# Editing an antibody Fv against a Pirellulaceae carboxypeptidase regulatory-like domain-containing protein

Target sequence: MRLPVQTALSLAFATVFICLTGCSGETMVPVTGVVTLDGKPVSGLEVNFEPTGDVADRATATGYTQEDGSFSLVYPGYKQGAPVGEYIVRIAGAESLDDGTKVRVPAKYNTESELKETVTSSDKEFTFDLESK

Starting Fv: VH: QITLKESGPTLVKPTQTLTLTCTFSGFSLSTSGFFVSWIRQPPGKALEWLASILLIDRKFYNPSLKSRLTVTKDTSKNQVVLTMTNMDPVDTATYYCARAQEGGFRYWGQGTLVTVSS VL: DIQMTQSPSSLSTSVGDRVTITCRASQDIYNFLAWYQQKPGKAPKLLIYDASNLESGVASRFSGSGSGTDFTFTISSLQPEDVATYFCQQVFSYPLTFGQGTKLEIK

The two are predicted to dock like this:
């Protein structure tokens, strides 16, 4: 597994599609979603879509949740969205960028994540209903 | 259609705080995926990235300058503001605001030369 | 942090010559590299993005190639208006970093 250099503090960039099998190239699609924790939106969370499978040349796409819990993915190189393909999703708790308030997300959604998603031209909006327990 | 313009003082004294404003049109900071950055260039030298503001209030700073930098936005005025504390003559540079899109910094302001001297 | 090393630091050559400038990243940046032209007193102008894609409105004599850590910028036939300083930049991760530049002059 080739990990992007931004595993601890992600940068979000938009980037170019990687053609996996010559001219059959993968399409970049806009990817959006919503995250809630215990039924409530949480701002400032980092949502990482890490590629899985045959993806040596794909990088992690990253989004940050807004006040309503919504996010949009940005790819390295300041590209909007992510390539079509399979991903493991990791959602990191974050300090609020404004006041330093911390939000903790359970490891089962981050370091021990089993959240698997497939991005397609039709499946590009995702909802993550997290529980703190 | 997209434009950016830097404004602020062109001469500051050592230890003073620099405040620069980037005014833009043709895009909105409330729209996801838009990024505005501050980049400076000392005369005859390389470009140095200072800070970026992404999405609503997600911010990144050059680590070597982070303690001196603050970037903020005013969505209603289409402005991004850079504050840099404790200015020193080595900070004399042209300061640019720029917008990254699709693989690079495609839109730049004209730049403003800030001279730091006694 | 990703260091960008650009070579040569300056270059003097003749109109019509082929110009080659290289840029090396200290770690894999895939193809997330941009090339800029900067004339005195002006802001940088994006020429090449994604290592090899020509920006709209940029002359076809400019090109880029490479991936991973080693990148090349080429002017196929130097023109008088190409006198400028050229910079590479990685756009893979923060902190964003630029090469130190190549000053191109005509003999």
């Amino acid at each position: 597994m080739r990990l992007p250099v931004q595993t601890a503090l992600s940068l979000a960039f938009a980037t170019v599609f990687i053609c996996l099998t010559g001219c059959s190239g993968e399409t970049m699609v806009p990817v959006t979603g919503v995250v809630t924790l215990d039924g409530k939106p949480v701002s400032g969370l980092e949502v990482n879509f890490e590629p899985t499978g045959d993806v040596a040349d794909r990088a992690t796409a990253t989004g940050y949740t807004q006040e309503d819990g919504s996010f949009s993915l940005v790819y390295p190189g300041y590209k909007q969205g992510a390539p079509v393909g399979e991903y493991i999703v990791r959602i990191a708790g974050a300090e609020s960028l404004d006041d330093g308030t911390k939000v903790r997300v359970p490891a089962k959604y981050n370091t021990e994540s089993e959240l698997k998603e497939t991005v397609t031209s039709s499946d590009k909006e995702f909802t993550f209903d997290l529980e703190s327990k | 259609q997209i434009t950016l313009k830097e404004s602020g003082p062109t001469l500051v004294k050592p230890t003073q705080t620099l405040t620069l404003t980037c005014t833009f049109s043709g895009f909105s900071l409330s729209t996801s995926g838009f990024f505005v950055s501050w980049i400076r260039q000392p005369p005859g030298k390389a470009l140095e990235w200072l800070a970026s503001i992404l999405l609503i209030d997600r911010k990144f700073y050059n680590p070597s300058l982070k303690s001196r930098l603050t970037v903020t936005k005013d969505t209603s005025k289409n402005q991004v503001v850079l504050t840099m504390t404790n200015m020193d003559p080595v900070d004399t540079a042209t300061y640019y605001c720029a917008r990254a899109q699709e693989g690079g910094f495609r839109y730049w302001g004209q730049g403003t030369l800030v001279t730091v001297s006694s | 942090d990703i260091q960008m090393t650009q070579s040569p630091s300056s270059l003097s050559t003749s109109v019509g010559d082929r110009v080659t400038i290289t840029c090396r990243a200290s770690q894999d940046i895939y193809n997330f590299l941009a090339w800029y032209q900067q004339k005195p007193g002006k802001a940088p102008k994006l020429l090449i993005y994604d290592a090899s894609n020509l920006e709209s409105g940029v002359a076809s004599r400019f090109s880029g190639s490479g991936s991973g850590t080693d990148f090349t910028f080429t002017i196929s036939s130097l023109q008088p208006e190409d006198v400028a300083t050229y910079f590479c930049q990685q756009v893979f991760s923060y902190p964003l970093t630029f090469g130190q530049g190549t000053k191109l002059e005509i003999k």

The site on this Pirellulaceae protein centers on the loop from V74 to Q80, with strand residues Y64 and Q66 and the loop around D57 also involved. In the starting complex, target Y78 lies among heavy-chain F35 and A100 and light-chain V91, Y94 and L96. Target G77 makes backbone hydrogen bonds with both CDR3 loops, and target K79 forms a salt bridge with light-chain D50.

All structures and binding effects here come from computation, not measurement. Numbering runs sequentially along each chain and follows no antibody scheme. Each mutant is built on the baseline, the best design so far, and compared with it.

## Light-chain Y94->I

Binding is evaluated for light-chain Y94->I, which is predicted to hurt it. This CDR-L3 tyrosine hydrogen-bonds to target Y78, something an isoleucine side chain cannot do. Losing that polar partner may be the cause, but the mutant has no reliable pose to inspect. The baseline stays.

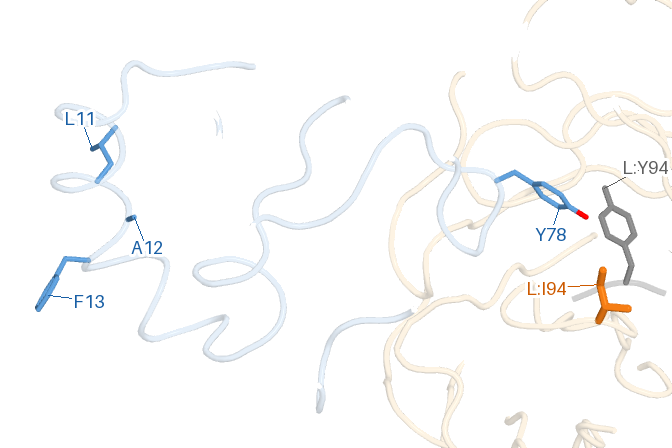
Light-chain Y94->I near target Y78, with the old side chain gray, the new one orange and target residues blue. These views use one predicted model apiece and draw its polar contacts as dashes; the discussion ignores those that don't recur across predictions.

## Light-chain Y94->N

For the binder carrying light-chain Y94->N, predicted association with the target is on par with the baseline. Asparagine keeps the hydrogen bond to target Y78, which suggests that polarity matters more here than the ring. The pose moves, and target Y78 gains a hydrogen bond with heavy-chain S52 while losing its backbone bond to heavy-chain E102. The edit is not kept.

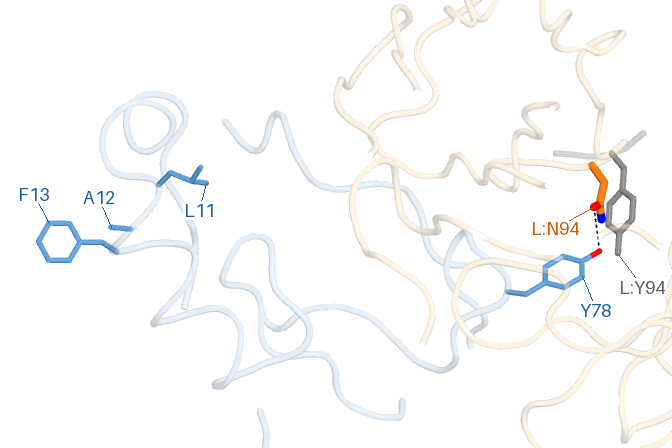
Light-chain Y94->N with target L11, A12, F13 and Y78.

## Heavy-chain R58->K

Checked in silico, heavy-chain R58->K looks like a wash. In CDR-H2, arginine and lysine both rest against target Y64. Each offers a long chain with a positive tip, so the contact apparently does not need arginine's guanidinium group. The baseline retains arginine.

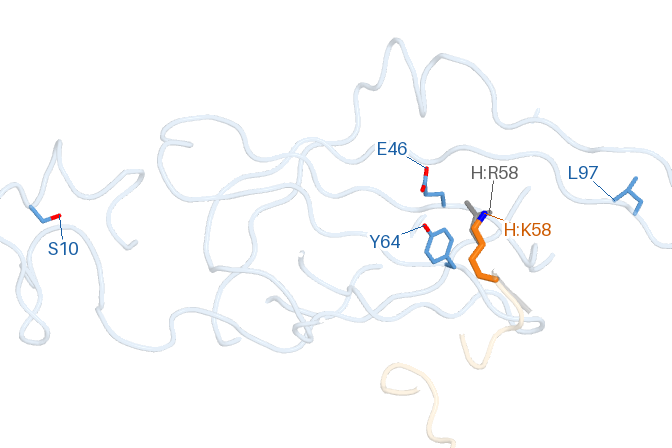
Heavy-chain R58->K with target E46 and Y64.

## Heavy-chain F60->S / light-chain D50->W

If the binder takes on heavy-chain F60->S / light-chain D50->W, its engagement with the target is expected to be severely impaired. In the baseline, the CDR-H2 phenylalanine only grazes target Y64, while the CDR-L2 aspartate pairs with target K79. The mutant cannot be placed with confidence. Trading a salt bridge for a bulky neutral ring is a plausible cause, although this pair does not separate the edits. Both are dropped.

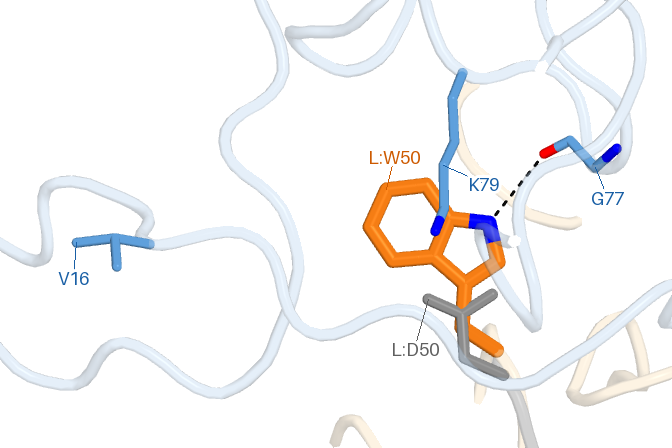
Light-chain D50->W with target V16, G77 and K79.

## Heavy-chain E102->G

Evaluation of heavy-chain E102->G predicts weaker binding. The CDR-H3 glutamate makes a backbone hydrogen bond with target Y78, whereas glycine only brushes target G77 and Y78. The pose changes, and light-chain Y94 also loses its bond to target Y78. Glycine has the same backbone bonding groups, so the cost may come from a more flexible loop. Glutamate stays.

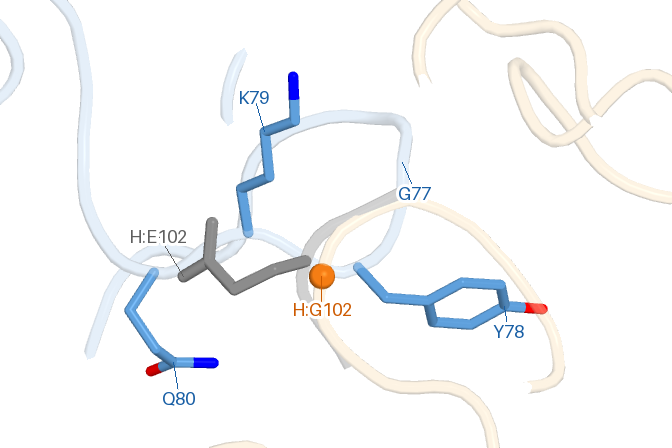
Heavy-chain E102->G with target G77, Y78, K79 and Q80.

## Light-chain F32->E

With light-chain F32->E, modelled association is level with the baseline. The CDR-L1 phenylalanine lies against target Y75 and P76. Glutamate keeps the P76 contact, gives up Y75 and forms a salt bridge with target K79. Nearby, light-chain Y30 picks up target R58 and light-chain F92 picks up target A59. These gains may offset the lost aromatic packing. The edit is not carried forward.

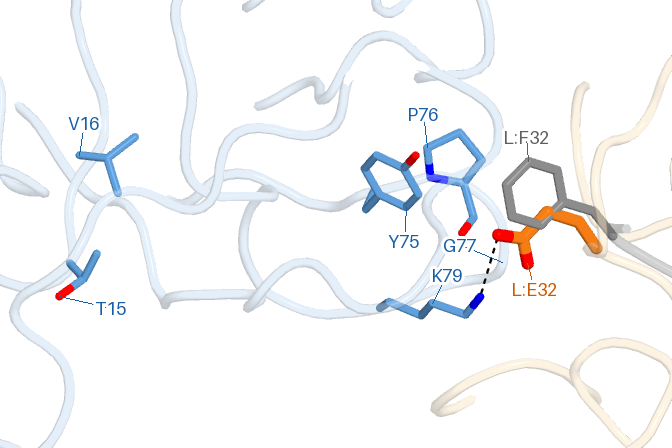
Light-chain F32->E with target Y75, P76, G77 and K79.

## Light-chain V91->M

In silico, light-chain V91->M looks like a downgrade. Like valine, methionine in this CDR-L3 position bonds to the backbone of target G77 and contacts G77 and Y78. However, the pose moves and heavy-chain E102 loses its backbone bond to target Y78. That bond also disappears with light-chain Y94->N at no net cost, so it is an incomplete explanation. The longer side chain may simply fit less well. Valine stays.

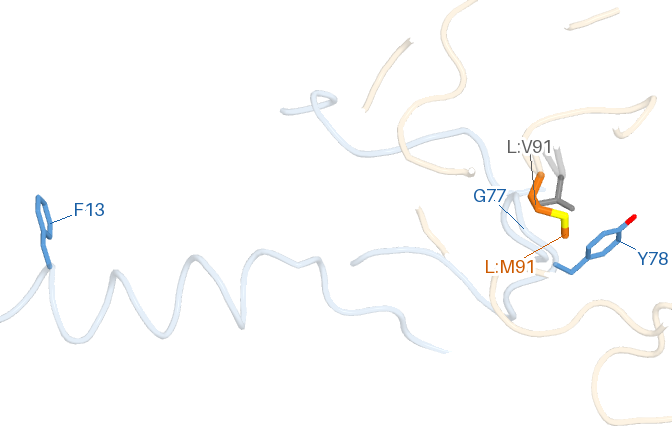
Light-chain V91->M with target F13, G77 and Y78.

## Heavy-chain F60->Y / light-chain F32->H

If the binder takes on heavy-chain F60->Y / light-chain F32->H, engagement is predicted to be impaired. The first edit adds a hydroxyl to a ring that skims target Y64. The second puts a smaller, more polar ring where phenylalanine meets target Y75 and P76. No dependable pose emerges, so contacts cannot explain the loss or assign it to either edit. Neither is kept.

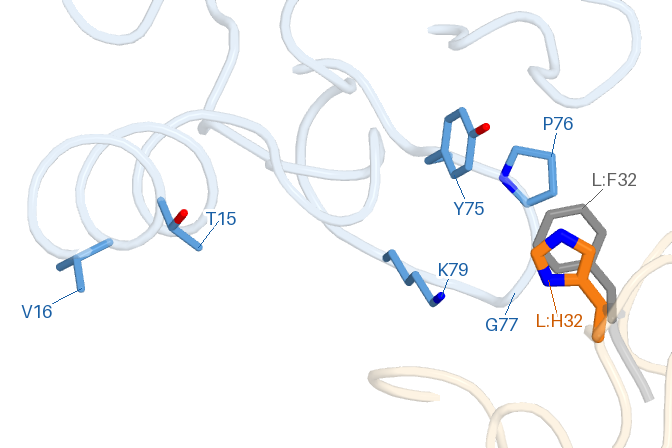
Light-chain F32->H with target Y75, P76, G77 and K79.

## Heavy-chain A100->P

Binding is evaluated for heavy-chain A100->P, which is predicted to help. Both alanine and proline sit against target Y78, and the pose adjusts without giving this residue a new partner. Proline restricts the backbone and adds nonpolar surface, so it may hold CDR-H3 in a shape that suits the tyrosine. This mutant becomes the baseline.

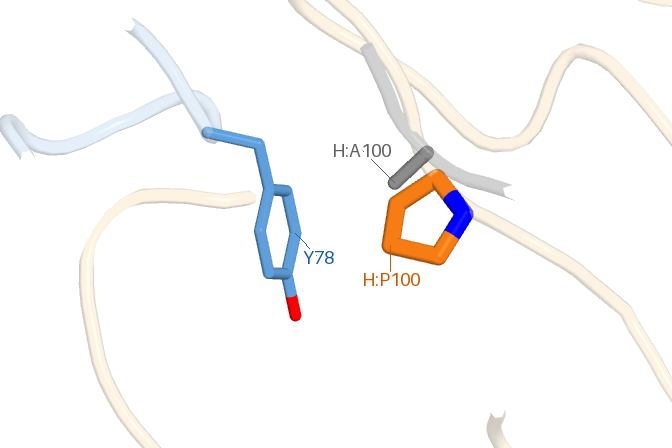
Heavy-chain A100->P with target Y78.

## Light-chain D50->L

For the binder carrying light-chain D50->L, computed association is strongly disfavored relative to the baseline. Leucine is roughly aspartate's shape but cannot form its salt bridge with target K79, and the complex has no trustworthy pose. This single edit, consistent with the earlier pair containing tryptophan, suggests that the negative charge is important here. Aspartate stays.

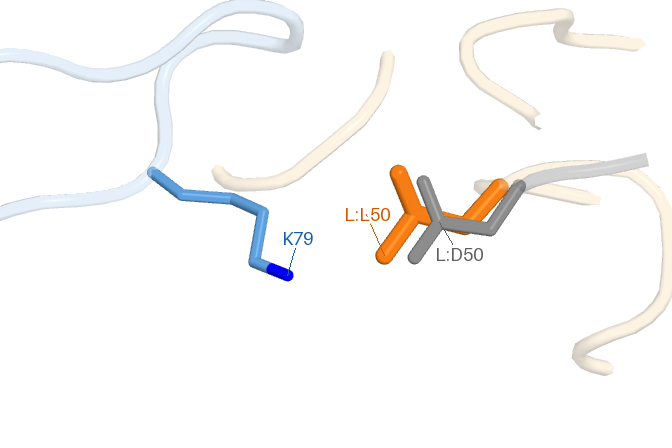
Light-chain D50->L with target K79.

## Heavy-chain E102->D

Checked in silico, heavy-chain E102->D comes out about even. In the current baseline, glutamate makes only glancing contact with target G77 through Q80. Aspartate, in a shifted pose, forms a backbone hydrogen bond with target Y78 and a salt bridge with target K79. These bring no clear advantage, perhaps because polar groups must shed water to pair up. The baseline is unchanged.

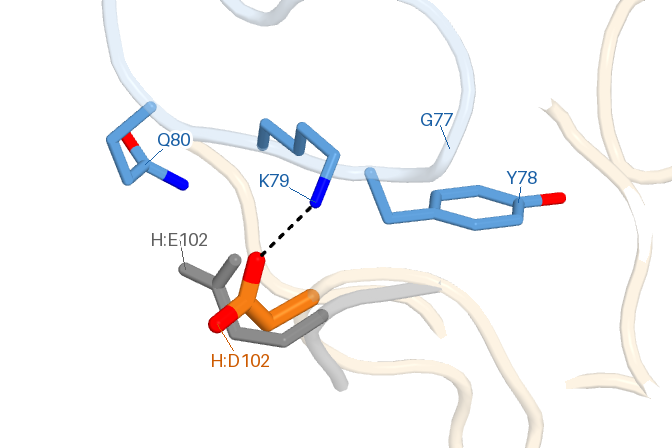
Heavy-chain E102->D with target G77, Y78, K79 and Q80.

## Light-chain Y30->L

If the binder takes on light-chain Y30->L, its engagement is expected to be enhanced. The CDR-L1 tyrosine now only skirts target A56 and R58, and leucine touches target R58 and A59 just as lightly. A smaller nonpolar side chain may sit more easily by this loop, but the contacts do not explain the gain. The edit joins heavy-chain A100->P in the baseline.

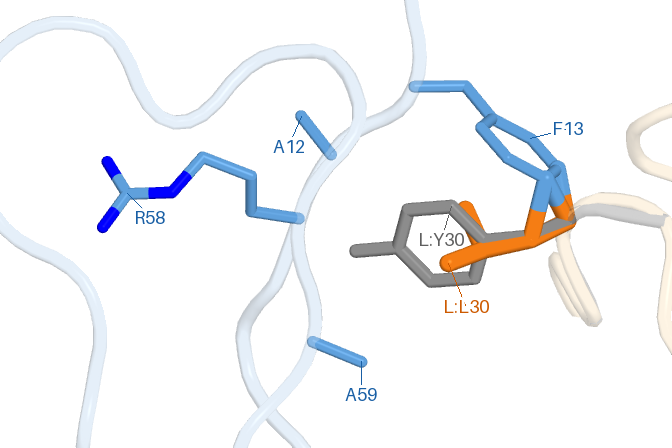
Light-chain Y30->L with target R58 and A59, the old binder laid onto the new pose.

## Heavy-chain L55->W

Evaluation of heavy-chain L55->W predicts that it neither helps nor hurts binding. The CDR-H2 leucine has no consistent target contact. Tryptophan reaches target Q66, and light-chain L96 regains its packing against target Y78. Covering a polar glutamine with a large ring may be worth little. The edit is left out.

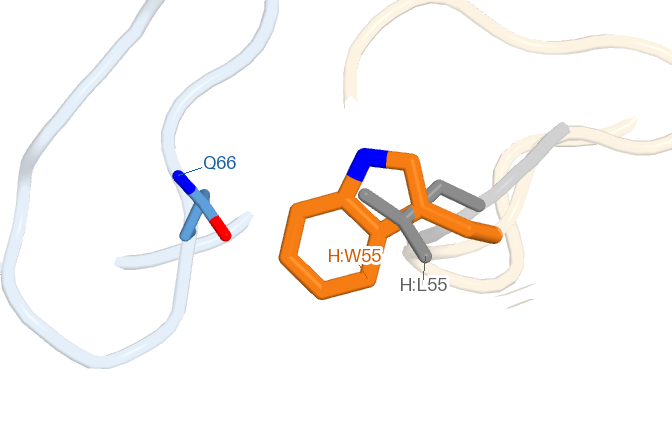
Heavy-chain L55->W with target Q66.

## Heavy-chain Q101->D / light-chain L96->M

For the binder carrying heavy-chain Q101->D / light-chain L96->M, predicted association is favored over the baseline. In CDR-H3, glutamine has no stable target contact and aspartate just reaches target Y78. In CDR-L3, methionine settles against that same tyrosine, which the baseline's leucine only grazes.

As the pose shifts, heavy-chain F105 also closes onto target Y78, and light-chain Y94 loses its hydrogen bond to it. Fuller nonpolar enclosure of the ring may outweigh that loss, but neither edit can be credited alone. Both enter the baseline.

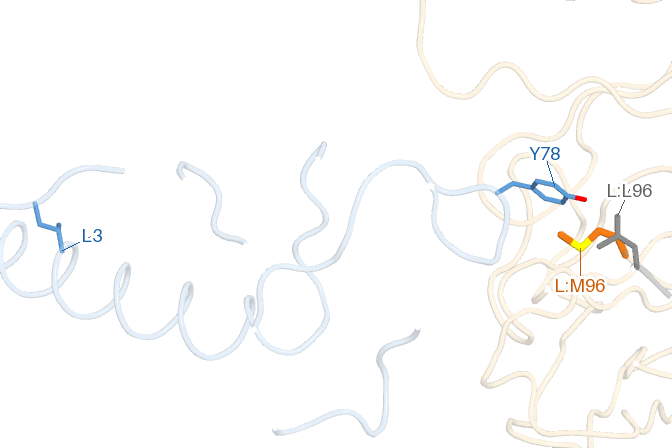
Light-chain L96->M with target L3 and Y78.

## Heavy-chain G33->A

Checked in silico, heavy-chain G33->A looks like an upgrade. The CDR-H1 glycine hardly meets target Q80, while alanine packs against it and makes a backbone hydrogen bond to it. Elsewhere, light-chain L30 comes to rest on target R58. The methyl group plausibly adds contact surface and steadies the backbone for bonding. The edit is kept.

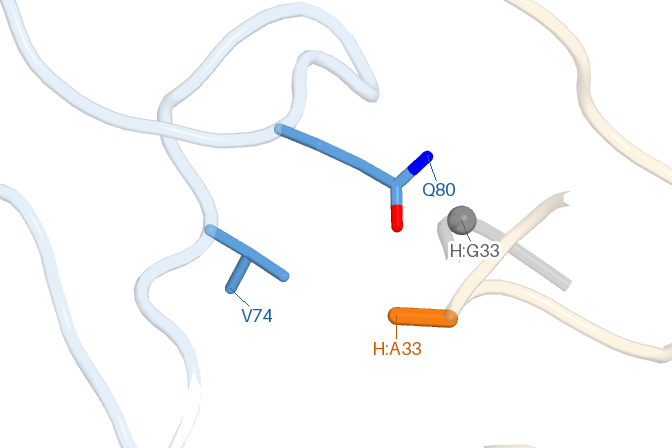
Heavy-chain G33->A with target V74 and Q80.

## The resulting design

The best design overall: VH: QITLKESGPTLVKPTQTLTLTCTFSGFSLSTSAFFVSWIRQPPGKALEWLASILLIDRKFYNPSLKSRLTVTKDTSKNQVVLTMTNMDPVDTATYYCARPDEGGFRYWGQGTLVTVSS VL: DIQMTQSPSSLSTSVGDRVTITCRASQDILNFLAWYQQKPGKAPKLLIYDASNLESGVASRFSGSGSGTDFTFTISSLQPEDVATYFCQQVFSYPMTFGQGTKLEIK

It carries heavy-chain G33->A / A100->P / Q101->D and light-chain Y30->L / L96->M. Its predicted binding is far better than that of the starting Fv, and its interface is modelled with confidence.

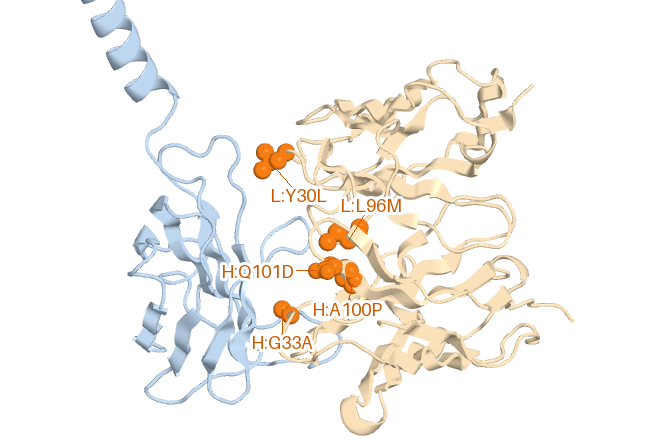
The whole final complex, with the target pale blue, the binder pale orange and side chains that differ from the start as orange spheres.

## What this target wants from a binder

The predictions favor a close nonpolar surround for target Y78, supplied by heavy-chain F34, P100 and F105 and light-chain V91 and M96. Beside it, heavy-chain G103 and light-chain V91 hold target G77 through backbone hydrogen bonds. They also favor an acidic partner for target K79, above all light-chain D50, joined in the final model by heavy-chain E102, where aspartate fares similarly when tried.

Around this core, light-chain F32 and F92 cover target P76, although glutamate is tolerated in place of the former. Heavy-chain L54, I56, R58 and F60 present nonpolar or long side chains to target Y64. At the edges, the predictions prefer alanine to glycine at heavy-chain 33, facing target Q80, and leucine to tyrosine at light-chain 30, facing target D57 and R58.

They argue against a hydrophobic replacement for light-chain D50, glycine at heavy-chain 102 and methionine at light-chain 91. At light-chain 94, tyrosine or asparagine is preferred to isoleucine, at least in the starting design. Added contacts alone, as with tryptophan at heavy-chain 55, do not ensure better predicted binding.